# A nanobody against an archaeal UBC core domain

The target is a UBC core domain-containing protein from Archaea.

Target sequence: MSEKEIKRWQRSVTDEIIQEFSEKWIQVHPKHYAWKDRVKLEIEKILKYVNYLKQIQTRPWFRLFPEKNSRYNYLVWSGNLIVPERPEIDFEIKVLLTSEYPKVCPRCFAEESIVDYCGKIFLKNIWKQDGKKYVMICHEHMSNTRAWNERLSIAHFFIRQVWVWWAAQQNIIIQEFDKKQ

Starting nanobody, numbered sequentially along the chain: QVQLVESGGGSVQAGGSLRLSCAASGSTTDDFFWGWFRQAPGKEREGVAALLPPTRITYYANSVKGRFTVSLDNAKNTVYLQMNSLKPEDTALYYCAAFDLSDDVSGNADSFQYWGQGTQVTVSA

The two are predicted to dock like this:
């Protein structure tokens, strides 16, 4: 991700969004979880990792930001998964945080069309938003759920679990994309 | 506080091999991200290779792909850079760098936290 792209992402995450998301988090979780500073920490960890990728001159493989207007009992982060070598190939994703987060690992969903490019996404778990379907990716066998603990962040989830799954799909996705040209 | 110490640099003829080591003093976590960088005289520092434990995901600059290999010995808290088929253009001061994603990153979103002193690699034609 270029420096310009990082700054654009940073500007899209406003104090208003952070505040609104933090307030919703408190309502969804037990009162023992004070999450105002947690949302800020989540954003800072993601930025730290994105800047790390820039410093090693690696193309970005994701974008992620909190949704301003979540209407569900889940807290939602939106973004994309990107093929670093073929950035024209990307898929919309949603990251859902249940009321038990951070005690439990986040769940990641991709737009349904990803199924046409990956043969390993046959999960029953489908999430719908505004007429669009999303399928759960990075299921239990590819996730390190036994190593999850509440001190970890969405950034850790992406690095430890989503990337492992995403990297394994790269060759298949590129092949299927080229077939459909 | 973590300190990084590089070793293994030296002079070698083109086509030769060297193995750099970077040992971390102090405690590291599973979220400790390692990178190798190099800087030739009069040039900007550039990333060479990176290792992301525990997943062992690796990244390599195109100029070194297939020639350099990064690895980690968790028991020794040491990362290695195996450099094969060395070329004169690989001549540089090589740095080990790291950050811990679990540390407090407030106000420091864009820098590695820890840097070694550097070790010189010289490749003669």
């Amino acid at each position: 991700m270029s420096e310009k792209e990082i700054k654009r992402w940073q500007r899209s995450v406003t104090d208003e969004i952070i505040q609104e998301f933090s307030e919703k988090w408190i309502q969804v979780h037990p009162k023992h979880y004070a999450w105002k500073d947690r949302v800020k920490l989540e954003i800072e960890k993601i930025l730290k990792y994105v800047n790390y990728l820039k410093q090693i001159q690696t193309r970005p493989w994701f974008r992620l930001f909190p949704e301003k207007n979540s209407r569900y009992n889940y807290l939602v982060w939106s973004g994309n998964l990107i093929v670093p070598e073929r950035p024209e190939i990307d898929f919309e994703i949603k990251v859902l945080l249940t009321s038990e987060y951070p005690k439990v690992c986040p769940r990641c969903f991709a737009e349904e069309s990803i199924v046409d490019y990956c043969g390993k996404i046959f999960l029953k778990n489908i999430w719908k938003q505004d007429g669009k379907k999303y399928v759960m990716i990075c299921h239990e066998h590819m996730s390190n759920t036994r190593a999850w603990n509440e001190r970890l962040s969405i950034a850790h989830f992406f690095i430890r679990q989503v990337w492992v799954w995403w990297a394994a799909q790269q060759n298949i996705i590129i092949q299927e994309f080229d077939k459909k040209q | 506080q973590v300190q990084l110490v590089e070793s293994g640099g030296g002079s070698v003829q083109a086509g030769g091999s060297l193995r750099l080591s970077c040992a971390a003093s102090g405690s590291t976590t599973d979220d400790f991200f390692w990178g190798w960088f190099r800087q030739a005289p009069g040039k900007e520092r550039e990333g060479v290779a990176a290792l992301l434990p525990p997943t062992r995901i690796t990244y390599y600059a195109n100029s070194v792909k297939g020639r350099f290999t990064v690895s980690l010995d968790n028991a020794k808290n040491t990362v290695y850079l195996q450099m094969n088929s060395l070329k004169p253009e690989d001549t540089a001061l090589y740095y080990c760098a790291a950050f811990d994603l679990s540390d407090d990153v407030s106000g420091n979103a864009d820098s590695f936290q820890y840097w070694g002193q550097g070790t010189q690699v010289t490749v003669s034609a």

All structures and outcomes here are model predictions, and none has been checked by experiment.

## CDR3 and the surfaces around target Lys48 and His156

The first round makes Phe99Asn + Ala109Thr in the binder's CDR3. Phe99 lies against target Lys48 and Tyr52, and the Ala109 backbone hydrogen-bonds to target Asn51. The pair is predicted to weaken binding, and the starting design remains the incumbent. The variant cannot be placed reliably; lost aromatic packing is a plausible cause, though neither change is tested alone.

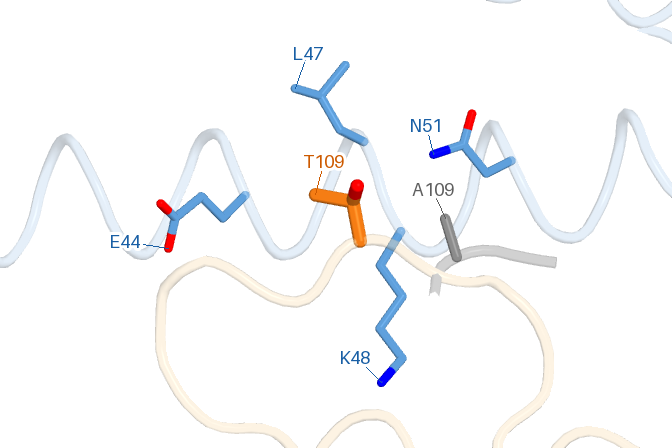
Ala109Thr near target Lys48 and Asn51, with the old side chain gray, the new one orange and target residues blue. Throughout, dashed lines are the polar contacts of just the one model drawn; the discussion ignores those that don't recur across predictions.

Next comes Pro54Val + Ser106Lys + Asn108Val + Ser111Val. In CDR2, Pro54 has no lasting contact; in CDR3, Ser106 grazes target Glu44, Asn108 grazes target Lys48, and Ser111 brushes target Lys48 and Gln55. The calculation favors the set, which becomes the incumbent. Val108 now rests on target Glu44, Leu47 and Lys48, with a backbone hydrogen bond to Asn51, while Val111 covers target Lys48, Asn51, Tyr52 and Gln55. Val54 and Lys106 make little or no contact. The gain may come from nonpolar packing along the helix, whose long polar side chains also offer hydrocarbon surface.

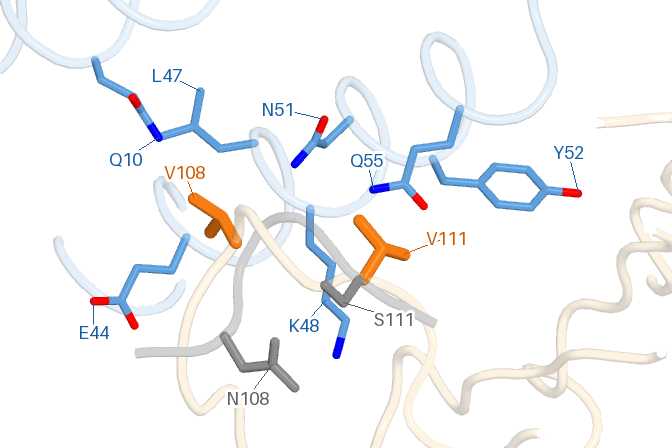
Ser111Val and Asn108Val beside target Glu44, Leu47, Lys48, Asn51, Tyr52 and Gln55.

Ser102Thr + Phe112Lys alters two CDR3 contacts: a hydrogen bond from Ser102 to target His156, and Phe112 against target Tyr52. A much weaker binder is expected. No dependable pose emerges. Putting a charge in place of an aromatic ring may be costly, as may branching at position 102.

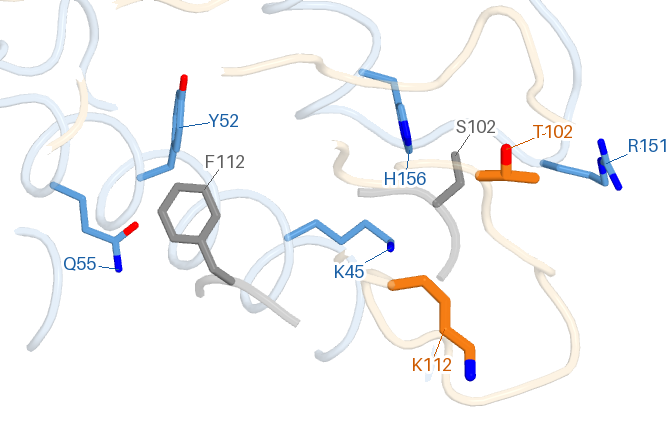
Ser102Thr and Phe112Lys with target Tyr52, Gln55 and His156.

In Asp31Asn + Leu101Ile, the CDR1 aspartate forms a salt bridge with target Arg160 and a hydrogen bond with His156. Binder Leu101 touches target Lys45 and His156, its backbone bonding to Lys45. The changes are predicted to destabilize the complex severely, and the binding mode becomes uncertain. Asparagine cannot supply the salt bridge and isoleucine branches closer to the backbone, so either could be responsible.

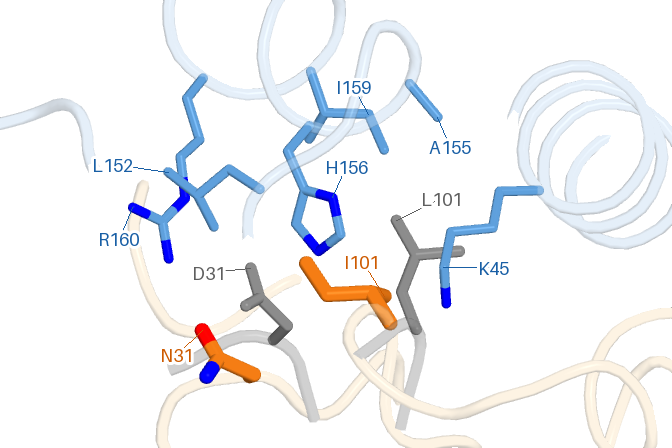
Leu101Ile and Asp31Asn, laid onto the earlier design's pose, near target Lys45, His156 and Arg160.

## The helix carrying target Tyr52

Tyr59Glu + Val108Ile replaces a CDR2 ring lying on target Leu53, Ile56 and Thr58, along with the valine on target Glu44, Leu47 and Lys48. Predicted binding is essentially unchanged, so the incumbent stays. Glu59 still reaches target Ile56 and Thr58, and Ile108 keeps Glu44, Leu47 and the backbone bond to Asn51. Both sites seem to allow some variation.

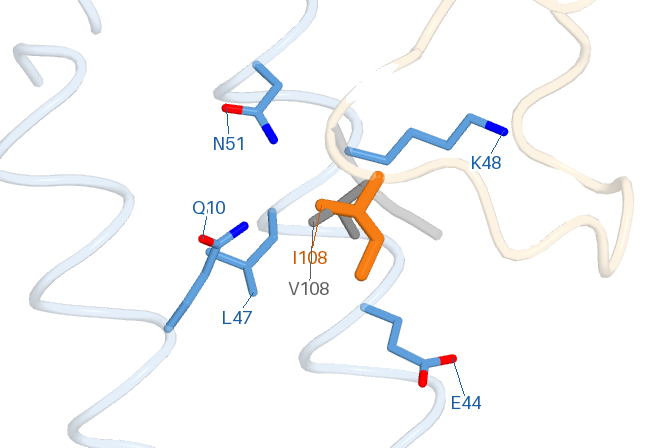
Val108Ile beside target Glu44, Leu47, Lys48 and Asn51.

The following round, Tyr59Arg + Val111Phe, changes the same tyrosine and the valine that covers target Lys48, Asn51, Tyr52 and Gln55. It is disfavored by the calculation, which settles on no trustworthy arrangement. Phenylalanine may be too large for the space at 111, although arginine at 59 could also contribute.

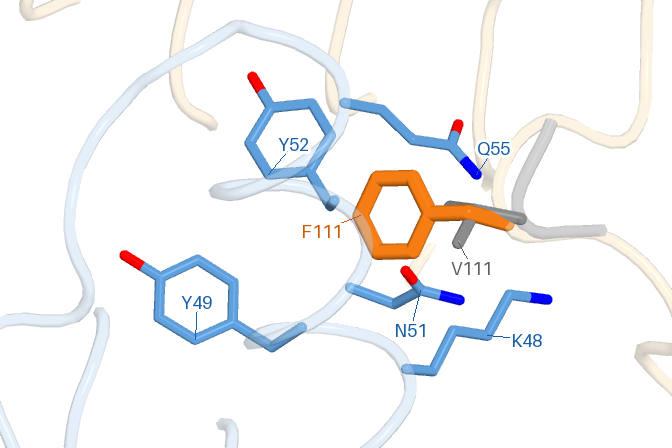
Val111Phe, laid onto the earlier design's pose, among target Lys48, Asn51, Tyr52 and Gln55.

With Leu52Val + Gly107Ser, the residues replaced are a CDR2 leucine against target Tyr49 and Tyr52 and a CDR3 glycine skimming target Lys48. This pair is predicted to strengthen binding greatly and is carried forward. Val52 retains only target Tyr52, and Ser107 remains marginal. Elsewhere, the backbone of framework Gly47 gains a hydrogen bond to target Gln57, and binder Val105 meets target Lys48. The local contacts do not explain so large a gain; perhaps the shorter side chain lets the nanobody seat better.

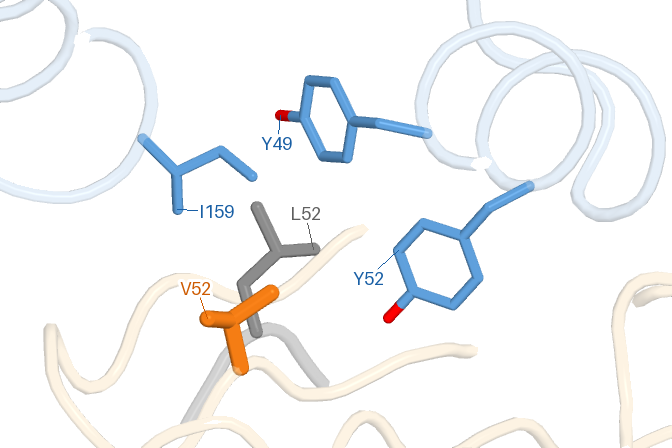
Leu52Val next to target Tyr49, Tyr52 and Ile159.

Phe33Trp + Val111Ser comes next. Phe33, in CDR1, sits against target Tyr49, Tyr52 and Ile159, while Val111 now adds a backbone bond to target Lys48 to its packing. Binding is predicted to weaken sharply, and no pose is convincing. Serine gives up valine's nonpolar surface, but the starting design docks with serine there, so crowding by tryptophan is also a suspect.

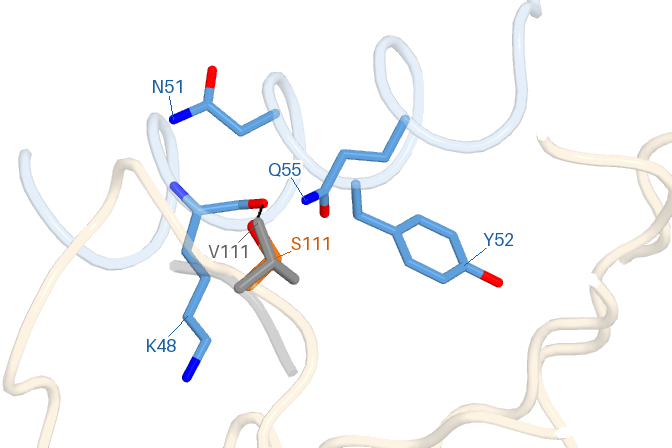
Val111Ser with target Lys48, Asn51, Tyr52 and Gln55.

Phe33His + Ser102Asp + Ala109Glu + Val111Pro revisits those two sites, together with the serine bonded to target His156 and the alanine whose backbone now bonds to target Gln55. The variant is expected to be a weaker binder. Most contacts survive, and framework Lys65 gains a salt bridge to target Glu85, but His33 no longer reaches target Ile159. That loss may matter, as may the added charges or proline's lack of a backbone NH, since the bond from position 111 to target Lys48 disappears.

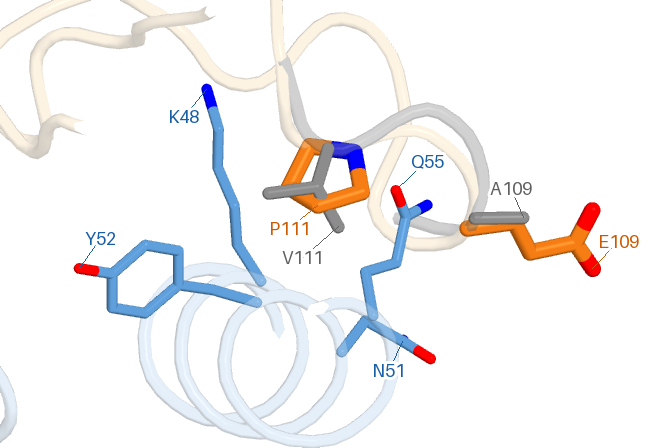
Val111Pro and Ala109Glu near target Lys48, Asn51, Tyr52 and Gln55, with the old binder laid onto the new pose.

## CDR1, CDR2 and the patch around target Trp163

Trp34Tyr + Ile57Ala shrinks a CDR1 residue whose backbone bonds to target Tyr52 and a CDR2 residue that leans on target Trp163. The changes are predicted to stabilize the complex, giving a new incumbent. Both contacts persist, and binder Thr55 now also touches target Trp163. Less bulk at 57 may let CDR2 settle closer to the indole ring, though Tyr34 could share the credit.

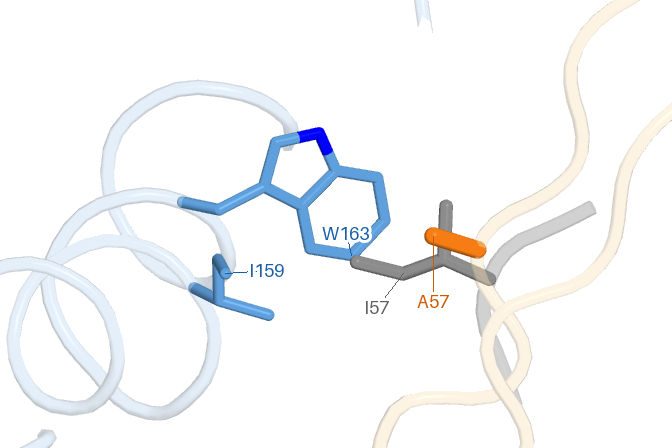
Ile57Ala near target Ile159 and Trp163.

Phe33Tyr + Ser107Tyr then changes the ring against target Tyr49, Tyr52 and Ile159 and the serine at the edge of target Lys48. The calculation shows no clear preference, and the incumbent is kept. Tyr107 spreads over target Glu44, Leu47 and Asn51, hydrogen-bonding to the last. However, Tyr33 loses target Tyr49, and the hydrogen bond to target His156 passes from binder Ser102 to Asp31. Gains and losses may cancel.

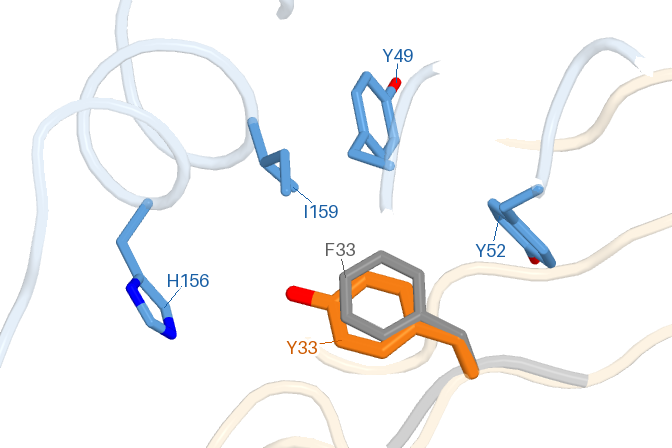
Phe33Tyr among target Tyr49, Tyr52, His156 and Ile159.

In Asp30Val + Leu51Met, the CDR1 aspartate has a salt bridge to target Arg146, and the CDR2 leucine bonds through its backbone to target Tyr52. Predicted binding holds about level, and neither change is adopted. Met51 preserves the backbone bond, while Val30 merely brushes target Arg160. The lost salt bridge seems dispensable, perhaps because water competes well for such charges.

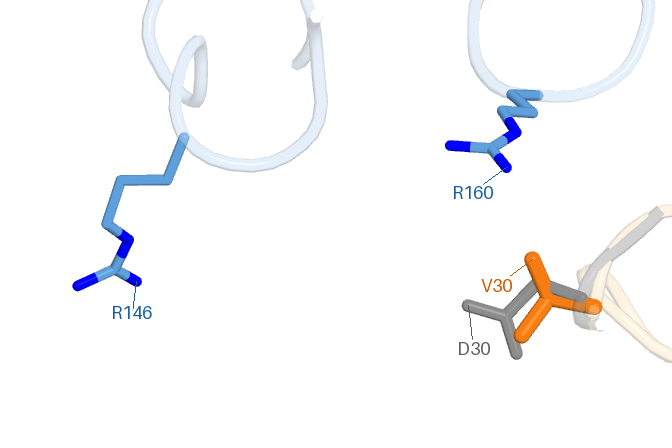
Asp30Val near target Arg146 and Arg160.

## Target Lys45 and the flanks of the site

Asp103Asn + Phe112Leu alters a CDR3 residue whose backbone bonds to target Lys45, and the ring against target Tyr52. The calculation strongly disfavors the pair and cannot dock it with confidence. Both replacements of Phe112 accompany large losses, suggesting that its ring matters, although the charge on Asp103 might also support the loop.

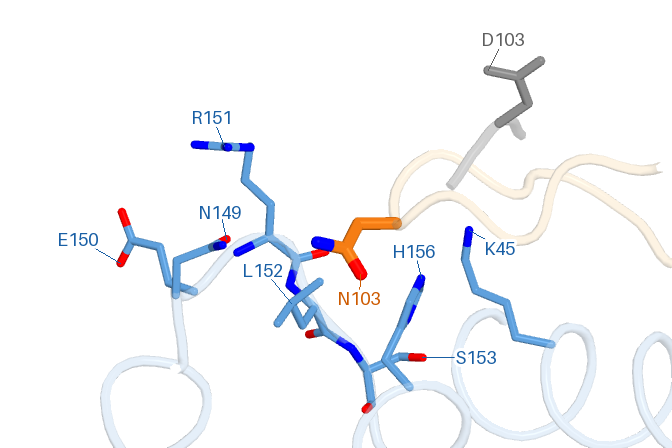
Asp103Asn, laid onto the earlier design's pose, near target Lys45, Arg151 and His156.

Tyr34Met + Leu101Ala replaces the tyrosine backbone-bonded to target Tyr52 and the leucine lying on target Lys45 and His156. The result is expected to be a far weaker binder, with an unresolved pose. Alanine may leave a gap at 101, where isoleucine also features in a large loss, and methionine may support CDR1 less well than an aromatic residue.

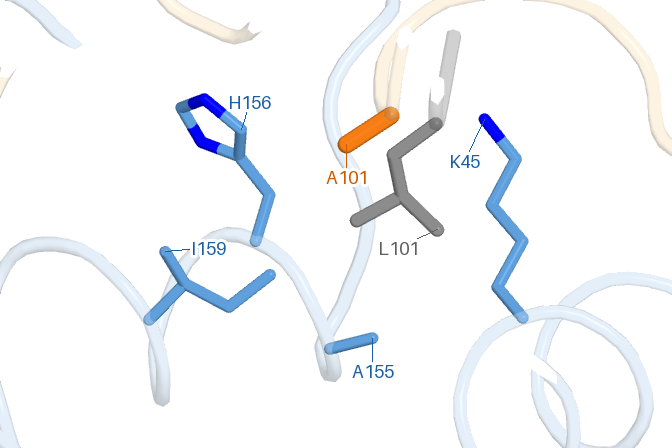
Leu101Ala with target Lys45, Ala155, His156 and Ile159.

For Val54Tyr + Val105Gly, the first valine now contacts target Arg146 and Arg160, and the second target Glu44 and Lys48. Little change in binding is predicted, leaving the incumbent in place. Tyr54 keeps both arginines, while Gly105 only grazes target Glu44. Nearby, binder Leu101 takes over from Phe99 against target Lys48, and the Asp103 backbone bond shifts from target Lys45 to Lys48. CDR3 appears able to adjust to losing this valine.

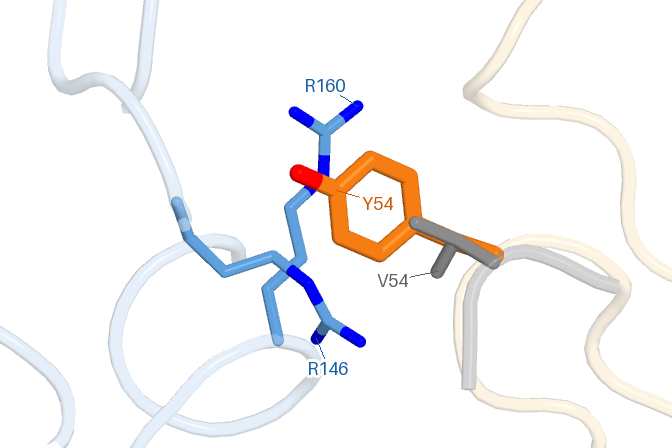
Val54Tyr beside target Arg146 and Arg160.

Tyr34Leu + Ser102Tyr again changes the residue bonded to target Tyr52, plus the serine that bonds to target His156 and, through its backbone, Lys45. Marked destabilization of the complex is predicted. All of those bonds vanish, and Tyr102 lies instead against target Arg151 and Leu152. Binder Phe37, Leu51 and Thr55 also lose contacts. A bulky residue at 102 or a nonaromatic one at 34 may shift the whole fit.

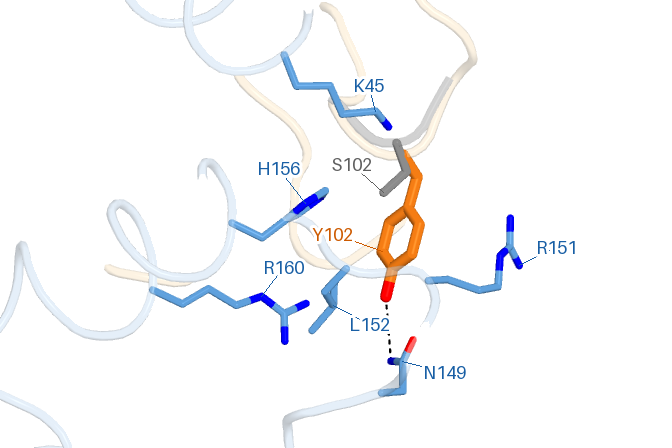
Ser102Tyr near target Lys45, Arg151, Leu152 and His156.

Ala57Ser + Val111Pro changes the alanine on target Trp163 and the valine that packs along the Tyr52 helix and bonds to target Lys48. It is predicted to weaken binding. Ser57 hydrogen-bonds to target Trp163, but binder Thr55 loses contact with that ring. Pro111 again keeps the packing without the backbone bond, which suggests that the bond is useful, though serine may add to the loss.

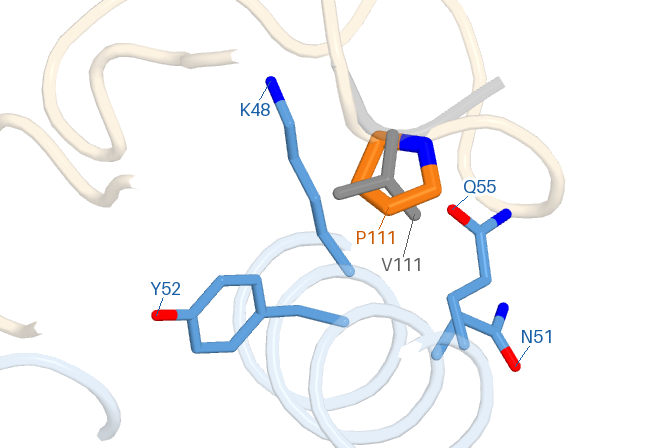
Val111Pro against target Lys48, Asn51, Tyr52 and Gln55.

Val54Ala + Val108Thr replaces the valine on target Arg146 and Arg160 and the one on target Glu44 and Leu47, whose backbone bonds to Asn51. The calculation rates the variant about equal to the incumbent, which stands. Ala54 has no persistent contact, whereas Thr108, similar in shape to valine, keeps the same partners. Shape may count for more at 108 than a strictly nonpolar surface.

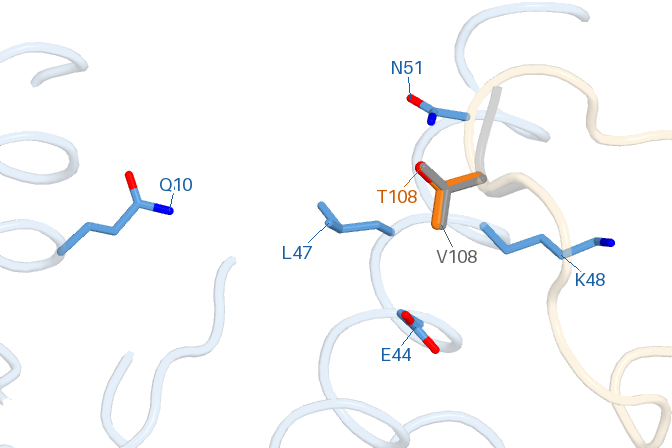
Val108Thr beside target Glu44, Leu47 and Asn51.

## What the target wants from a binder

The best design overall carries Trp34Tyr + Leu52Val + Pro54Val + Ile57Ala + Ser106Lys + Gly107Ser + Asn108Val + Ser111Val. Its interface is modelled with confidence, and it is expected to be a much stronger binder than the starting nanobody.

Final sequence: QVQLVESGGGSVQAGGSLRLSCAASGSTTDDFFYGWFRQAPGKEREGVAALVPVTRATYYANSVKGRFTVSLDNAKNTVYLQMNSLKPEDTALYYCAAFDLSDDVKSVADVFQYWGQGTQVTVSA

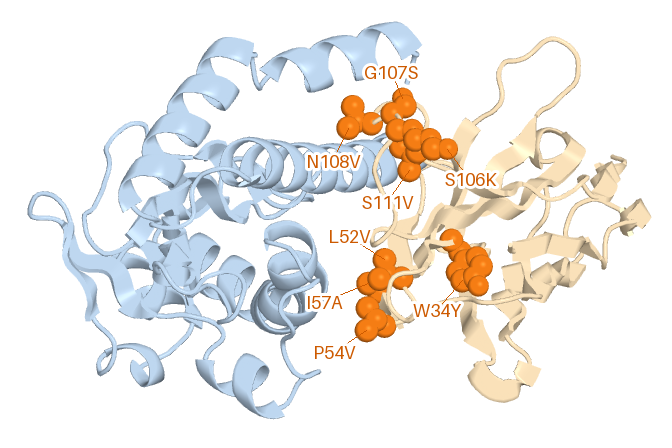
The whole final complex, with the target pale blue, the binder pale orange and side chains that differ from the start as orange spheres.

Because changes come in groups, preferences at single positions are inferences. The predictions favor surrounding target Tyr52 with binder phenylalanines at 33, 99 and 112 and compact valines at 52 and 111, with an aromatic residue at 34. Along the same helix, they favor a β-branched residue at binder position 108 and backbone hydrogen bonds to target Lys45, Lys48, Asn51 and Gln55.

Around target His156 and Arg160, the favored binder residues are Asp31, Leu101 and the small Ser102, with Asp103 alongside; alanine at 57 suits target Trp163. Binder positions 30, 51, 54, 105 and 107 appear more forgiving, and 59 accepts glutamate.

The predictions argue against stripping the aromatic rings around target Tyr52, placing tryptophan at binder position 33, enlarging 102, reshaping 101, or using proline or a large ring at 111. On the whole they favor a close fit of modest side chains around a preserved aromatic core.